# Interface substitutions in an antibody Fv designed against a MoaD/ThiS family protein

## The starting design

The starting design is an antibody Fv modelled against a MoaD/ThiS family protein from Desulfobulbus sp.

Target sequence: MARIIIPFPFRKHTENRREVDIEGASLSQVIEGLVHRYPGLKTINDQPALLSVFINGRQVQGKTGEWDSVPLRSDDEVSLIIPIAGG

Starting design: VH: EVQLLESGGGVVQPGGSLRLSCAASGFTFDNEYMNWVRQAPGRGLEWVSAIFTRVNIIYYADSVKGRFTISRDNSKNTLYLQMNSLRAEDTAVYYCAKEDIIYTDDVILDIIDYWGQGTLVTVSS VL: DIVMTQSPLSLPVTPGEPASISCRSSQSLSKSKSTPFIDWYLQKPGQSPQLLIYLVSNRLSGVPDRFSGSGSGTDFTLKISRVEAEDVGVYYCMQSTSEPPTFGQGTRLEIK

Predicted starting complex, target first:
């Protein structure tokens, strides 16, 4: 399972949890599983440009269609970030 | 530098109302996670409410739901807390607090990192 | 809500001696290998709270290395290896693993 860190604006959709565990071998599978479990997060699929995605502190590059090729391991930490406080 | 300045505290009777303000400077206010946190004798620190200032996404503690309203005016860089139906247990110093994003090699997280000086609200007969 | 319980509530310490503050959660904050969202704040006399440690053990920039945090599950600890006069104040633990964030009741550290 990957650990997904949920940004503040989405936590009402994940049962008030800052983190959730989702099964998947790729970023695409994990995000699809997340939205399936928490349908209020469908914005991730509809407007992916709202989010920055980090795996173990490194930002994921590329378009959402390329997420099938981004492998994940059971200890991976995926941070979903809505950028704030840009100076 | 980040600066947060609370005002609007005072003494009020049970059932009364007060509006707190937090004037913000030193950062881009209209895209922030802002919080109210209060500190009462004997209960310590208690988180009260939060808002994402870019859009109107709001959370409340159960103890204040239906009585308190968080809001902001992005044109004035000001956070507000409207407190209605005040009770003795609402007596506290109220802090305005700003989150920051911490970028690490493992996780990226939002965390409360900047606090104002606080404003005292006393609810007593 | 997750209840955070600190002990001791009052901690008199001789300068130069170590101090240890315990924080216990009402339920486990770790489900597997993940680091829980446990933070420590210090409120010095007459000041607002200031962040010291985040994610159990990470010191914020500028926090002296005499401060350290540890723990897992339900049990978390803040240690000060050698207490200095400037360390006087009230220490709070906070969890933000689940909304709402909740604080311990505070530990007042005093020089005796």
């Amino acid at each position: 399972m990957a650990r997904i860190i949920i940004p503040f604006p989405f936590r009402k959709h994940t049962e008030n949890r800052r983190e959730v565990d989702i099964e998947g071998a790729s970023l695409s599978q994990v995000i699809e599983g997340l939205v399936h479990r928490y349908p209020g997060l469908k914005t991730i699929n509809d407007q992916p440009a709202l989010l920055s995605v980090f795996i173990n502190g490194r930002q994921v590059q590329g378009k959402t269609g390329e997420w099938d090729s981004v492998p994940l391991r059971s200890d991976d930490e995926v941070s979903l970030i809505i950028p704030i406080a840009g100076g | 530098e980040v600066q947060l300045l609370e005002s609007g505290g005072g003494v009020v009777q049970p059932g009364g109302s007060l509006r707190l303000s937090c004037a913000a400077s030193g950062f881009t206010f209209d895209n922030e996670y802002m919080n109210w946190v209060r500190q009462a004798p004997g209960r310590g620190l208690e988180w009260v409410s939060a808002i994402f200032t870019r859009v109107n996404i709001i959370y409340y503690a159960d103890s204040v739901k239906g009585r308190f309203t968080i809001s902001r005016d992005n044109s004035k860089n000001t956070l507000y807390l409207q407190m209605n139906s005040l009770r003795a247990e609402d007596t506290a110093v109220y802090y305005c607090a700003k989150e920051d994003i911490i970028y690490t090699d493992d996780v990226i997280l939002d965390i409360i990192d900047y606090w104002g000086q606080g404003t005292l609200v006393t609810v007593s007969s | 809500d997750i209840v955070m319980t600190q002990s001791p509530l009052s901690l008199p310490v001789t300068p130069g001696e170590p101090a240890s503050i315990s924080c216990r959660s009402s339920q486990s904050l770790s489900k597997s290998k993940s680091t829980p969202f446990i933070d420590w704040y210090l409120q010095k006399p007459g000041q607002s709270p200031q962040l010291l440690i985040y994610l159990v053990s990470n010191r914020l920039s500028g926090v002296p290395d005499r401060f350290s945090g540890s723990g897992s599950g339900t049990d978390f600890t803040l240690k000060i290896s050698r207490v200095e006069a400037e360390d006087v104040g009230v220490y709070y633990c906070m969890q933000s693993t689940s909304e709402p964030p909740t604080f311990g009741q505070g530990t007042r550290l005093e020089i005796k």

All structures and effects on binding described here are computational predictions, not measurements. Binder residues carry the prefix H: or L: for the heavy or light chain, and target residues carry none. Numbering is sequential along each chain.

In the heavy chain, H:Tyr33, H:Phe52 and H:Tyr59 gather around a target helix bearing Phe8 and Pro9, while H:Asn31 and H:Glu32 hydrogen-bond to the backbone of the C-terminal tail. CDR-H3 lies across the strand residues Phe54, Ser79 and Ile81. The light chain covers Arg3, Ile5 and part of the stretch from Asn16 to Glu19, and both chains offer a carboxylate to Arg11.

Each design below is made from, and compared with, the best one so far, called the template.

## CDR-H2 and the surroundings of Pro9, Arg11 and Arg18

The first design has glutamate in place of H:Ile57, which rests on Pro9, and glycine in place of L:Glu99, which forms a salt bridge with Arg11 and a backbone hydrogen bond with Asn16. It is predicted to bind far worse, and the complex cannot be modelled reliably. A charge beside the nonpolar proline ring and the loss of a partner for Arg11 are both plausible causes.

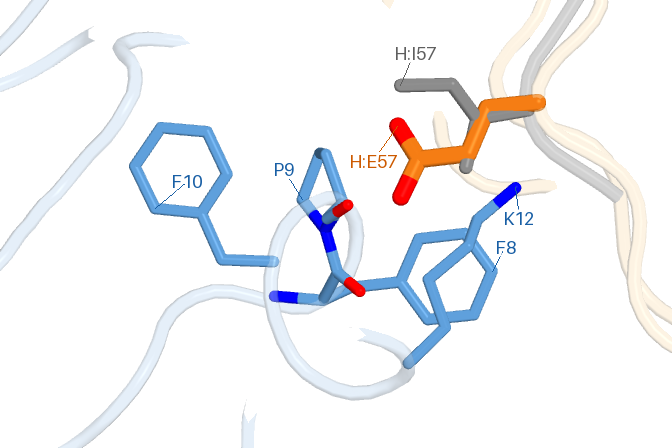
Glutamate (orange) in place of H:Ile57 (gray), overlaid on the template's pose, with target residues Phe8, Pro9, Phe10 and Lys12 in blue. The close-ups each come from a single predicted structure, whose polar contacts are dashed; some don't hold up in repeat predictions, and the text doesn't count them.

Valine in place of H:Ile57, again at Pro9, is next combined with glutamate in place of H:Asp110, which pairs with Arg11 and Arg18. This design is a better predicted binder and becomes the template. Both new residues keep the old contacts. H:Lys98 gains a hydrogen bond to the Ala85 backbone, while H:Phe52 loses contact with Phe8 and L:Phe37 with Glu19. The longer acid may reach the arginines more comfortably, although either substitution could account for the gain.

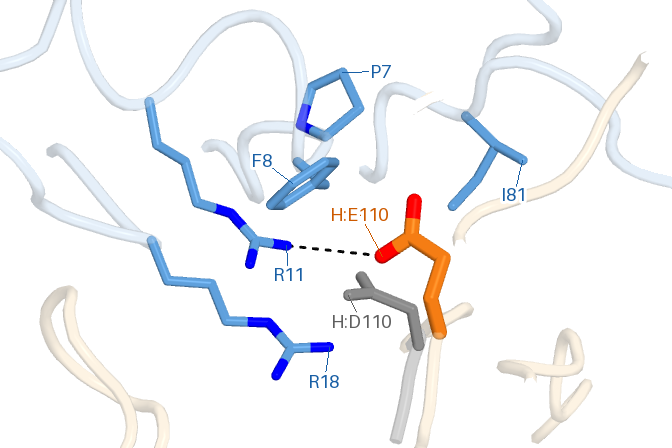
Glutamate in place of H:Asp110, with target residues Phe8, Arg11, Arg18 and Ile81.

Isoleucine in place of H:Arg54, which grazes Ile82, comes with glycine in place of H:Val107, which now lies against Ile5. The design scores far below the template and has no dependable binding pose. Glycine removes a nonpolar contact and may loosen CDR-H3, but the arginine could also matter more than its marginal contact suggests.

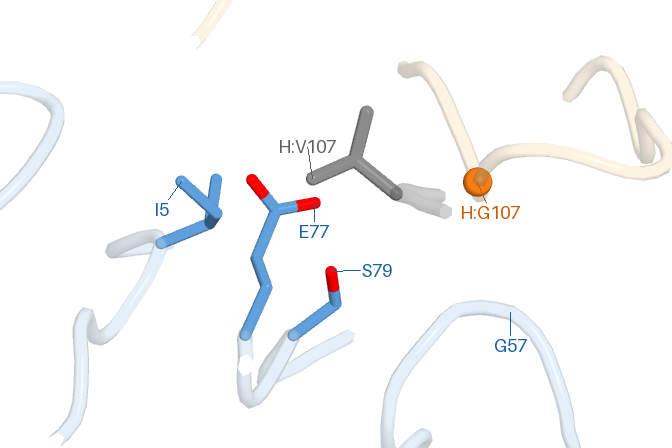
Glycine in place of H:Val107, with target residues Ile5, Gly57, Glu77 and Ser79.

Another design carries glutamate in place of H:Ile58, whose backbone bonds to Lys12, and histidine in place of H:Asp100, which lightly touches Ile84, Gly86 and Gly87. The pair is predicted to be strongly deleterious, and the placement of the Fv becomes uncertain. Neither original side chain engages the target much, so the contacts do not explain the result.

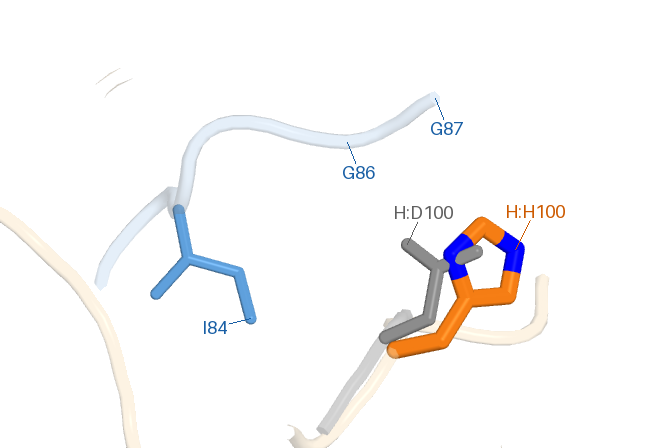
Histidine in place of H:Asp100, with target residues Ile84, Gly86 and Gly87.

## CDR-H1, CDR-L3 and the tyrosines around Phe8

Alanine in place of H:Asn31, which hydrogen-bonds to the backbone at Pro83 and Ala85, is paired with glutamate in place of L:Thr97, which bonds backbone to backbone with Arg18. The result is a much poorer predicted binder. Both new residues keep their main-chain bonds and the alanine touches Ile84, but the Pro83 bond disappears, as do those from H:Glu32 to Ala85 and H:Tyr59 to Arg11. The new glutamate sits against Glu19, so charge repulsion may compound a looser hold on the tail.

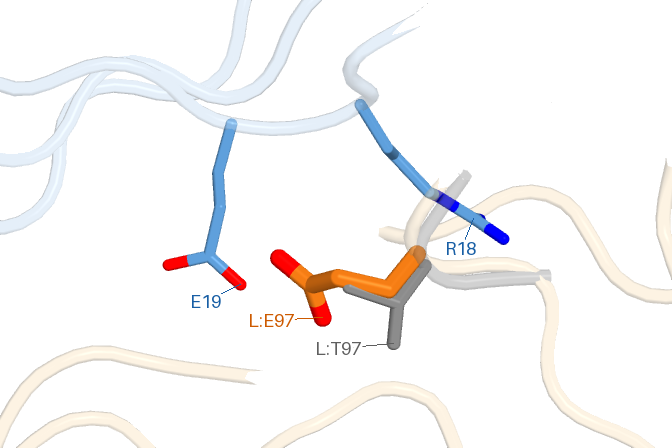
Glutamate in place of L:Thr97, with target residues Arg18 and Glu19.

The next design has tryptophan in place of H:Tyr33, which contacts Phe8, Pro9 and Ile84, and aspartate in place of L:Ser98, which bonds to the Asn16 backbone. It is predicted to bind far worse, and no trustworthy complex emerges. The indole may be too bulky for the space between helix and tail, and a charged aspartate cannot donate a hydrogen bond as serine can.

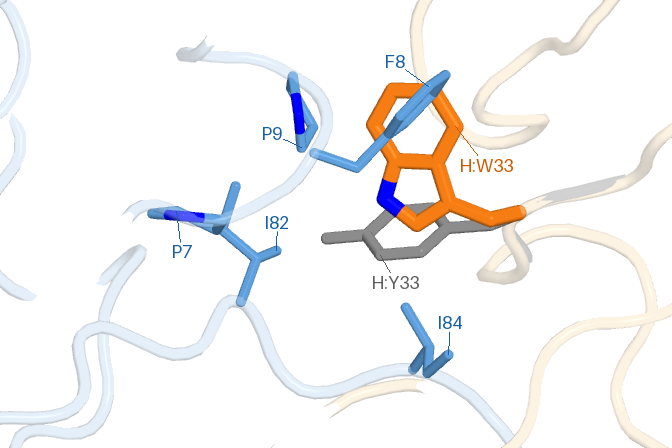
Tryptophan in place of H:Tyr33, overlaid on the template's pose, with target residues Phe8, Pro9, Ile82 and Ile84.

Tryptophan in place of H:Tyr59 accompanies methionine in place of H:Ile108. The tyrosine bonds to the backbone of Phe8, Arg11 and Lys12, and the isoleucine covers Phe54, Ser79 and Ile81. This design scores far below the template, with its binding mode unresolved. Tryptophan probably cannot reproduce the hydroxyl's bonds, and flexible methionine may fit the strands less well than a branched residue.

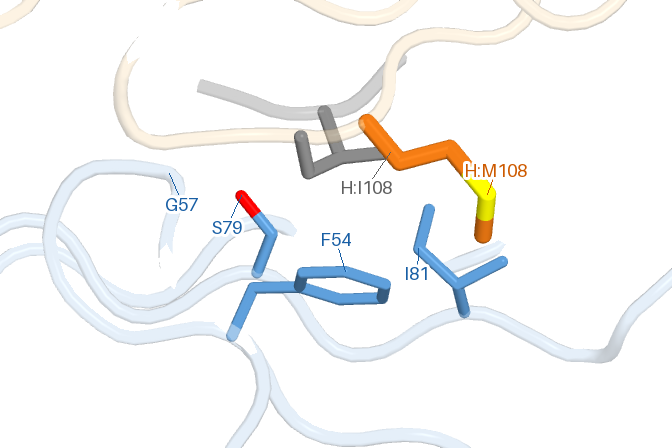
Methionine in place of H:Ile108, overlaid on the template's pose, with target residues Phe54, Gly57, Ser79 and Ile81.

Aspartate in place of H:Asn31, the partner of Pro83 and Ala85, is tested with lysine in place of L:Ser96, which hydrogen-bonds to Arg18. The combination is predicted to be highly deleterious and yields no reliable pose. Aspartate lacks the amide donor that the Pro83 carbonyl needs, and lysine would bring positive charge toward Arg18. Either mismatch could be responsible.

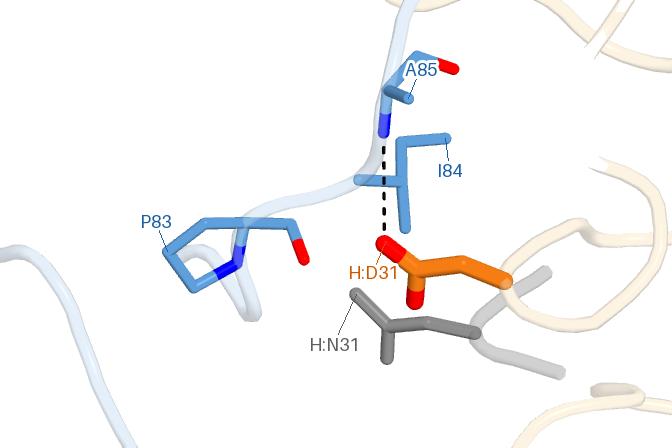
Aspartate in place of H:Asn31, with target residues Pro83, Ile84 and Ala85.

## CDR-H3 and CDR-L1 along the target's strands

Glutamate in place of H:Asp105, at the fringe of Asn56 and Gly57, is combined with valine in place of H:Ile108, which lies on Phe54, Ser79 and Ile81. The design scores above the template, and both substitutions are carried forward. The glutamate remains peripheral, while valine keeps Phe54 and Ile81 and adds Gly57. The contacts with Ser79 are lost, as is a backbone bond from H:Asp106 to Gly57. A smaller branched residue may settle more easily on this surface, but the contacts give no clear explanation.

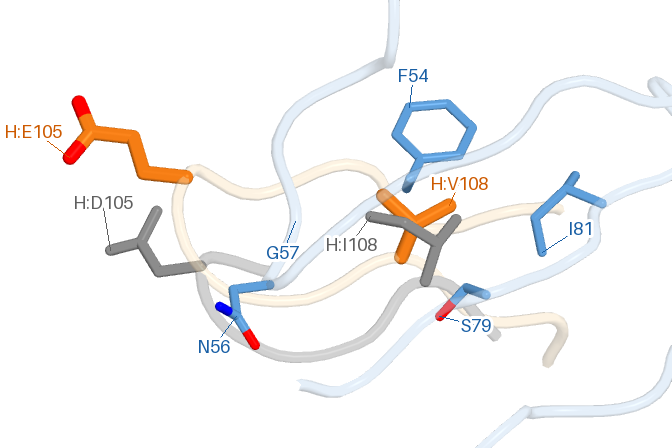
Valine in place of H:Ile108 and glutamate in place of H:Asp105, with target residues Phe54, Asn56, Gly57, Ser79 and Ile81.

The following design has serine in place of L:Lys33, which forms a salt bridge with Asp75, and serine in place of L:Thr97, the backbone partner of Arg18. It is predicted to bind better and takes over as the template. L:Ser33 makes no persistent contact, L:Ser97 preserves the backbone bond, and H:Val108 loses contact with Gly57. The Asp75 bridge thus appears dispensable, perhaps because such ion pairs often barely repay the cost of shedding water and immobilizing a lysine. Which serine helps is unresolved.

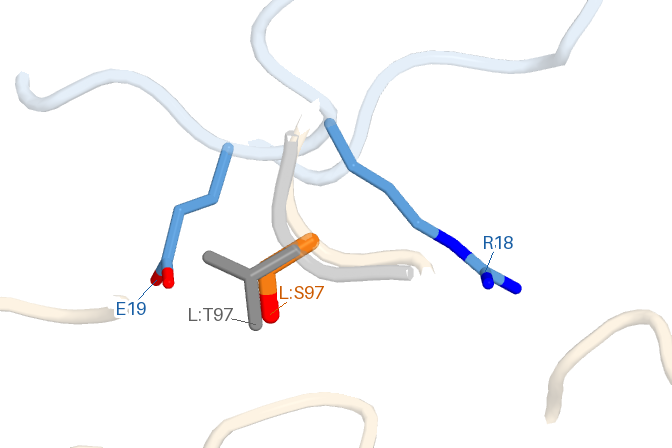
Serine in place of L:Thr97, with target residues Arg18 and Glu19.

Leucine in place of H:Asp106, which brushes Asn56 and Gly57, comes with tryptophan in place of L:Phe37, which rests on Ile5 and Arg18. This is a far poorer predicted binder. Yet tryptophan keeps both contacts and bonds to Glu19, and the leucine backbone bonds to Gly57. H:Val108 also bonds to Ser79, and H:Glu110 recovers an Arg11 salt bridge that the current template lacks. The backbone bond between H:Asn31 and Ala85 is lost, which may mean that accommodating the new residues disturbs the fit at the tail.

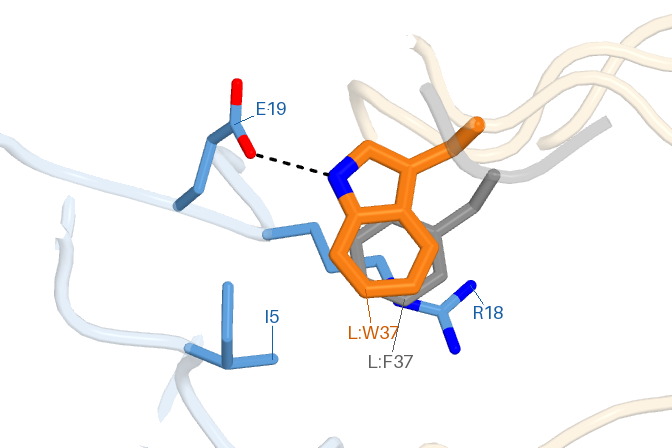
Tryptophan in place of L:Phe37, with target residues Ile5, Arg18 and Glu19.

## The helix backbone and the interface rim

Phenylalanine in place of H:Tyr59, which in this template bonds to the backbone of Phe8, Pro9, Arg11 and Lys12, is paired with isoleucine in place of L:Leu29, which just reaches Glu19. The design scores below the template. The ring still lies on Phe8 and Lys12, but its hydrogen bonds are gone, and the isoleucine has no stable contact. The missing hydroxyl is the likelier cause, though it is not tested alone.

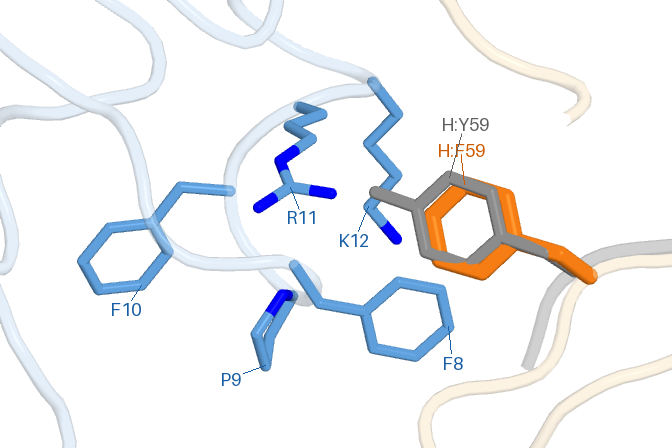
Phenylalanine in place of H:Tyr59, with target residues Phe8 through Lys12.

Phenylalanine in place of H:Tyr59 appears again, now with asparagine in place of H:Asp100, which skims the tail from Ile84 to Gly87. This version is predicted to bind much worse than the template. Phenylalanine again keeps only the packing, asparagine makes no lasting contact, and H:Asn31 loses its bond to Ala85. The steeper drop than in the preceding design suggests that H:Asp100 helps organize the loops around the tail.

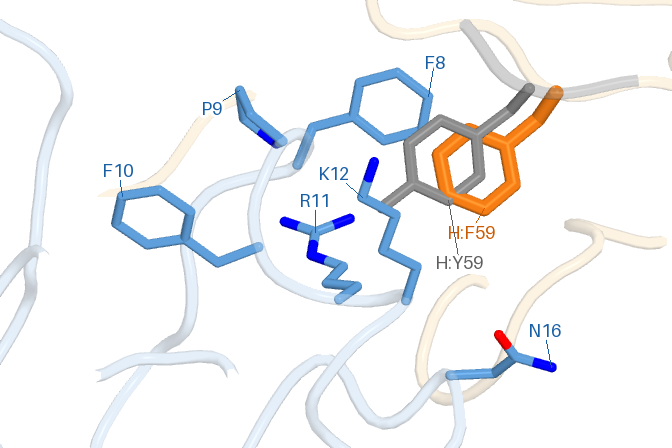
Phenylalanine in place of H:Tyr59, with target residues Phe8 through Lys12 and Asn16.

Asparagine in place of L:Ser30, which hydrogen-bonds to Glu19, is combined with tyrosine in place of L:Phe37, the ring on Ile5 and Arg18. The pair is predicted to be deleterious. Tyrosine retains the packing, but asparagine only grazes Glu19. Losing that bond or adding a hydroxyl near Ile5 may outweigh the new links from L:Ser34 to Glu19, L:Ser96 to Arg18 and H:Glu110 to Arg11.

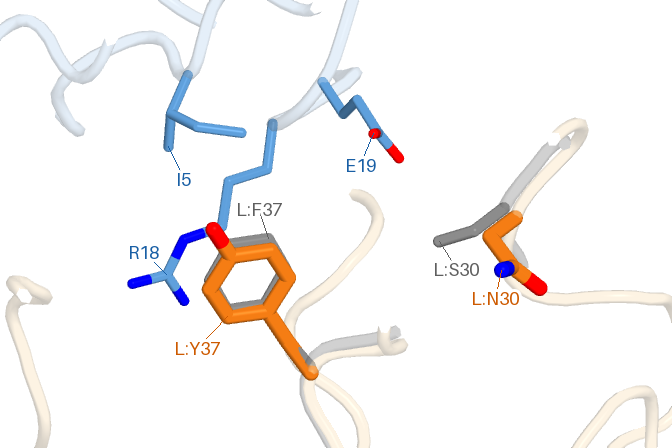
Tyrosine in place of L:Phe37 and asparagine in place of L:Ser30, with target residues Ile5, Arg18 and Glu19.

Arginine in place of H:Lys98, in light contact with the tail's end, accompanies proline in place of H:Ile101, which nestles against Ile81, Pro83 and Ile84. The design scores far below the template and cannot be placed on the target with confidence. Proline probably sacrifices hydrophobic packing and constrains the CDR-H3 backbone, while arginine may crowd the loop's base.

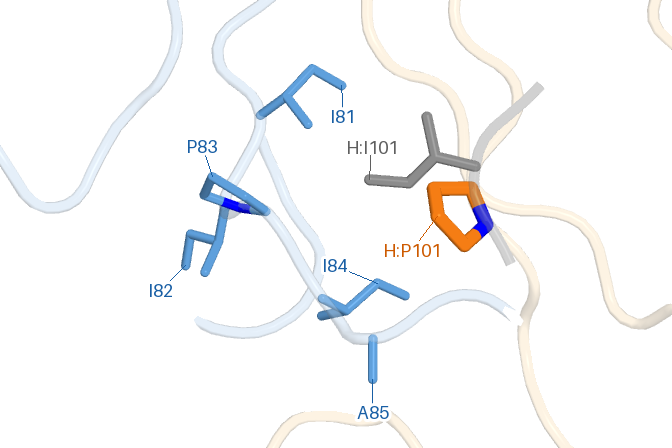
Proline in place of H:Ile101, overlaid on the template's pose, with target residues Ile81 through Ala85.

Leucine in place of H:Glu105 and glycine in place of H:Asp106 alter neighboring residues that skirt Asn56 and Gly57, with the glutamate also near Arg58. This design is a poorer predicted binder. Leucine finds no consistent partner and glycine stays marginal, although contacts with Ser79, Arg11 and Asp21 appear elsewhere. Removing acids near Arg58 may weaken a longer-range attraction, and glycine may make the loop too mobile.

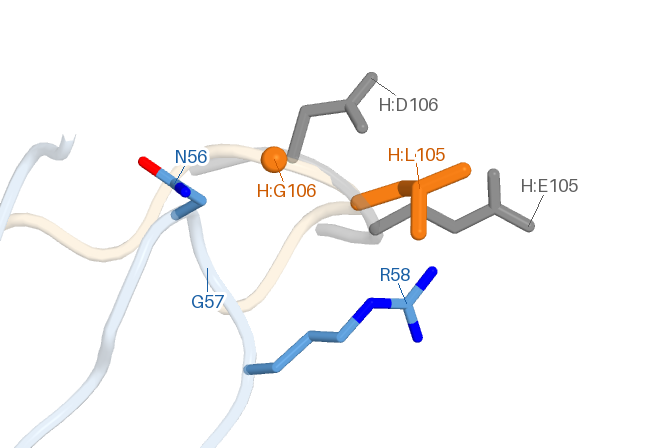
Glycine in place of H:Asp106 and leucine in place of H:Glu105, with target residues Asn56, Gly57 and Arg58.

Leucine in place of H:Tyr59, the partner of the helix backbone, is tested with histidine in place of H:Asp106, beside Asn56 and Gly57. The design is predicted to bind worse. Leucine touches only Phe8. The histidine backbone bonds to Gly57 and H:Val108 gains contacts, but the bonds from H:Asn31 to Ala85 and L:Ser30 to Glu19 are lost. As with the other replacements of H:Tyr59, the absent hydroxyl is a likely contributor.

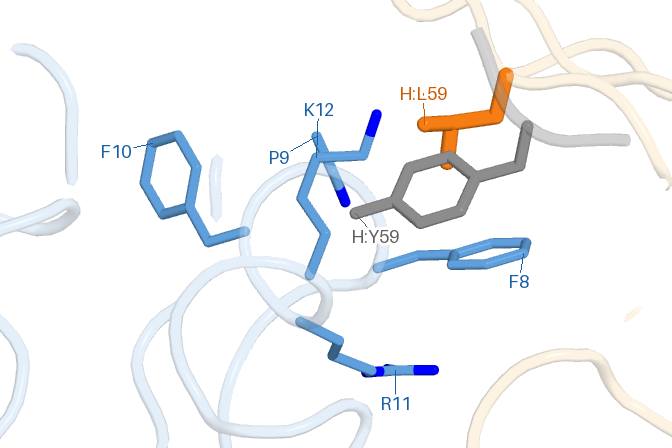
Leucine in place of H:Tyr59, with target residues Phe8 through Lys12.

## The interface as a whole

The best design has valine in place of H:Ile57, glutamate in place of H:Asp105, valine in place of H:Ile108, glutamate in place of H:Asp110, and serine in place of both L:Lys33 and L:Thr97. It is a far better predicted binder than the starting design, and its interface is modelled with confidence.

Best design: VH: EVQLLESGGGVVQPGGSLRLSCAASGFTFDNEYMNWVRQAPGRGLEWVSAIFTRVNVIYYADSVKGRFTISRDNSKNTLYLQMNSLRAEDTAVYYCAKEDIIYTEDVVLEIIDYWGQGTLVTVSS VL: DIVMTQSPLSLPVTPGEPASISCRSSQSLSKSSSTPFIDWYLQKPGQSPQLLIYLVSNRLSGVPDRFSGSGSGTDFTLKISRVEAEDVGVYYCMQSSSEPPTFGQGTRLEIK

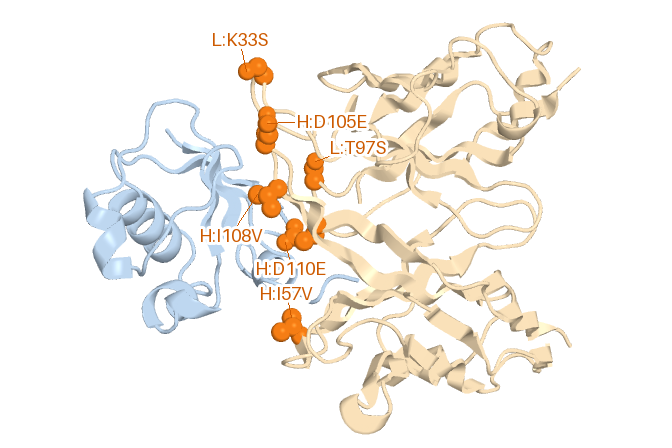
The whole complex, with the target in pale blue, the binder in pale orange and side chains that differ from the start as orange spheres.

Because the substitutions come in pairs, preferences at single positions are inferences. Around Phe8 and Pro9, the predictions favor H:Tyr33 for packing, H:Tyr59 for both packing and hydrogen bonds, and a branched nonpolar residue such as H:Val57. Along the tail they favor the amide of H:Asn31, with H:Asp100 retained nearby. The hydrophobic surface from Phe54 to Ile81 and Ile84 suits compact aliphatic residues, namely H:Val108 and H:Ile101. Arg11 and Arg18 are matched by the acids L:Glu99 and H:Glu110, supported by L:Phe37 and the small hydroxyl residues L:Ser30, L:Ser96 and L:Ser97.

The predictions disfavor tryptophan at the aromatic positions tested, like charges beside Arg18 or Glu19, and glycine or proline at the CDR3 positions tested. Additional contacts do not by themselves make a better predicted binder. The favored changes are mostly small adjustments of side-chain size that preserve the existing chemistry.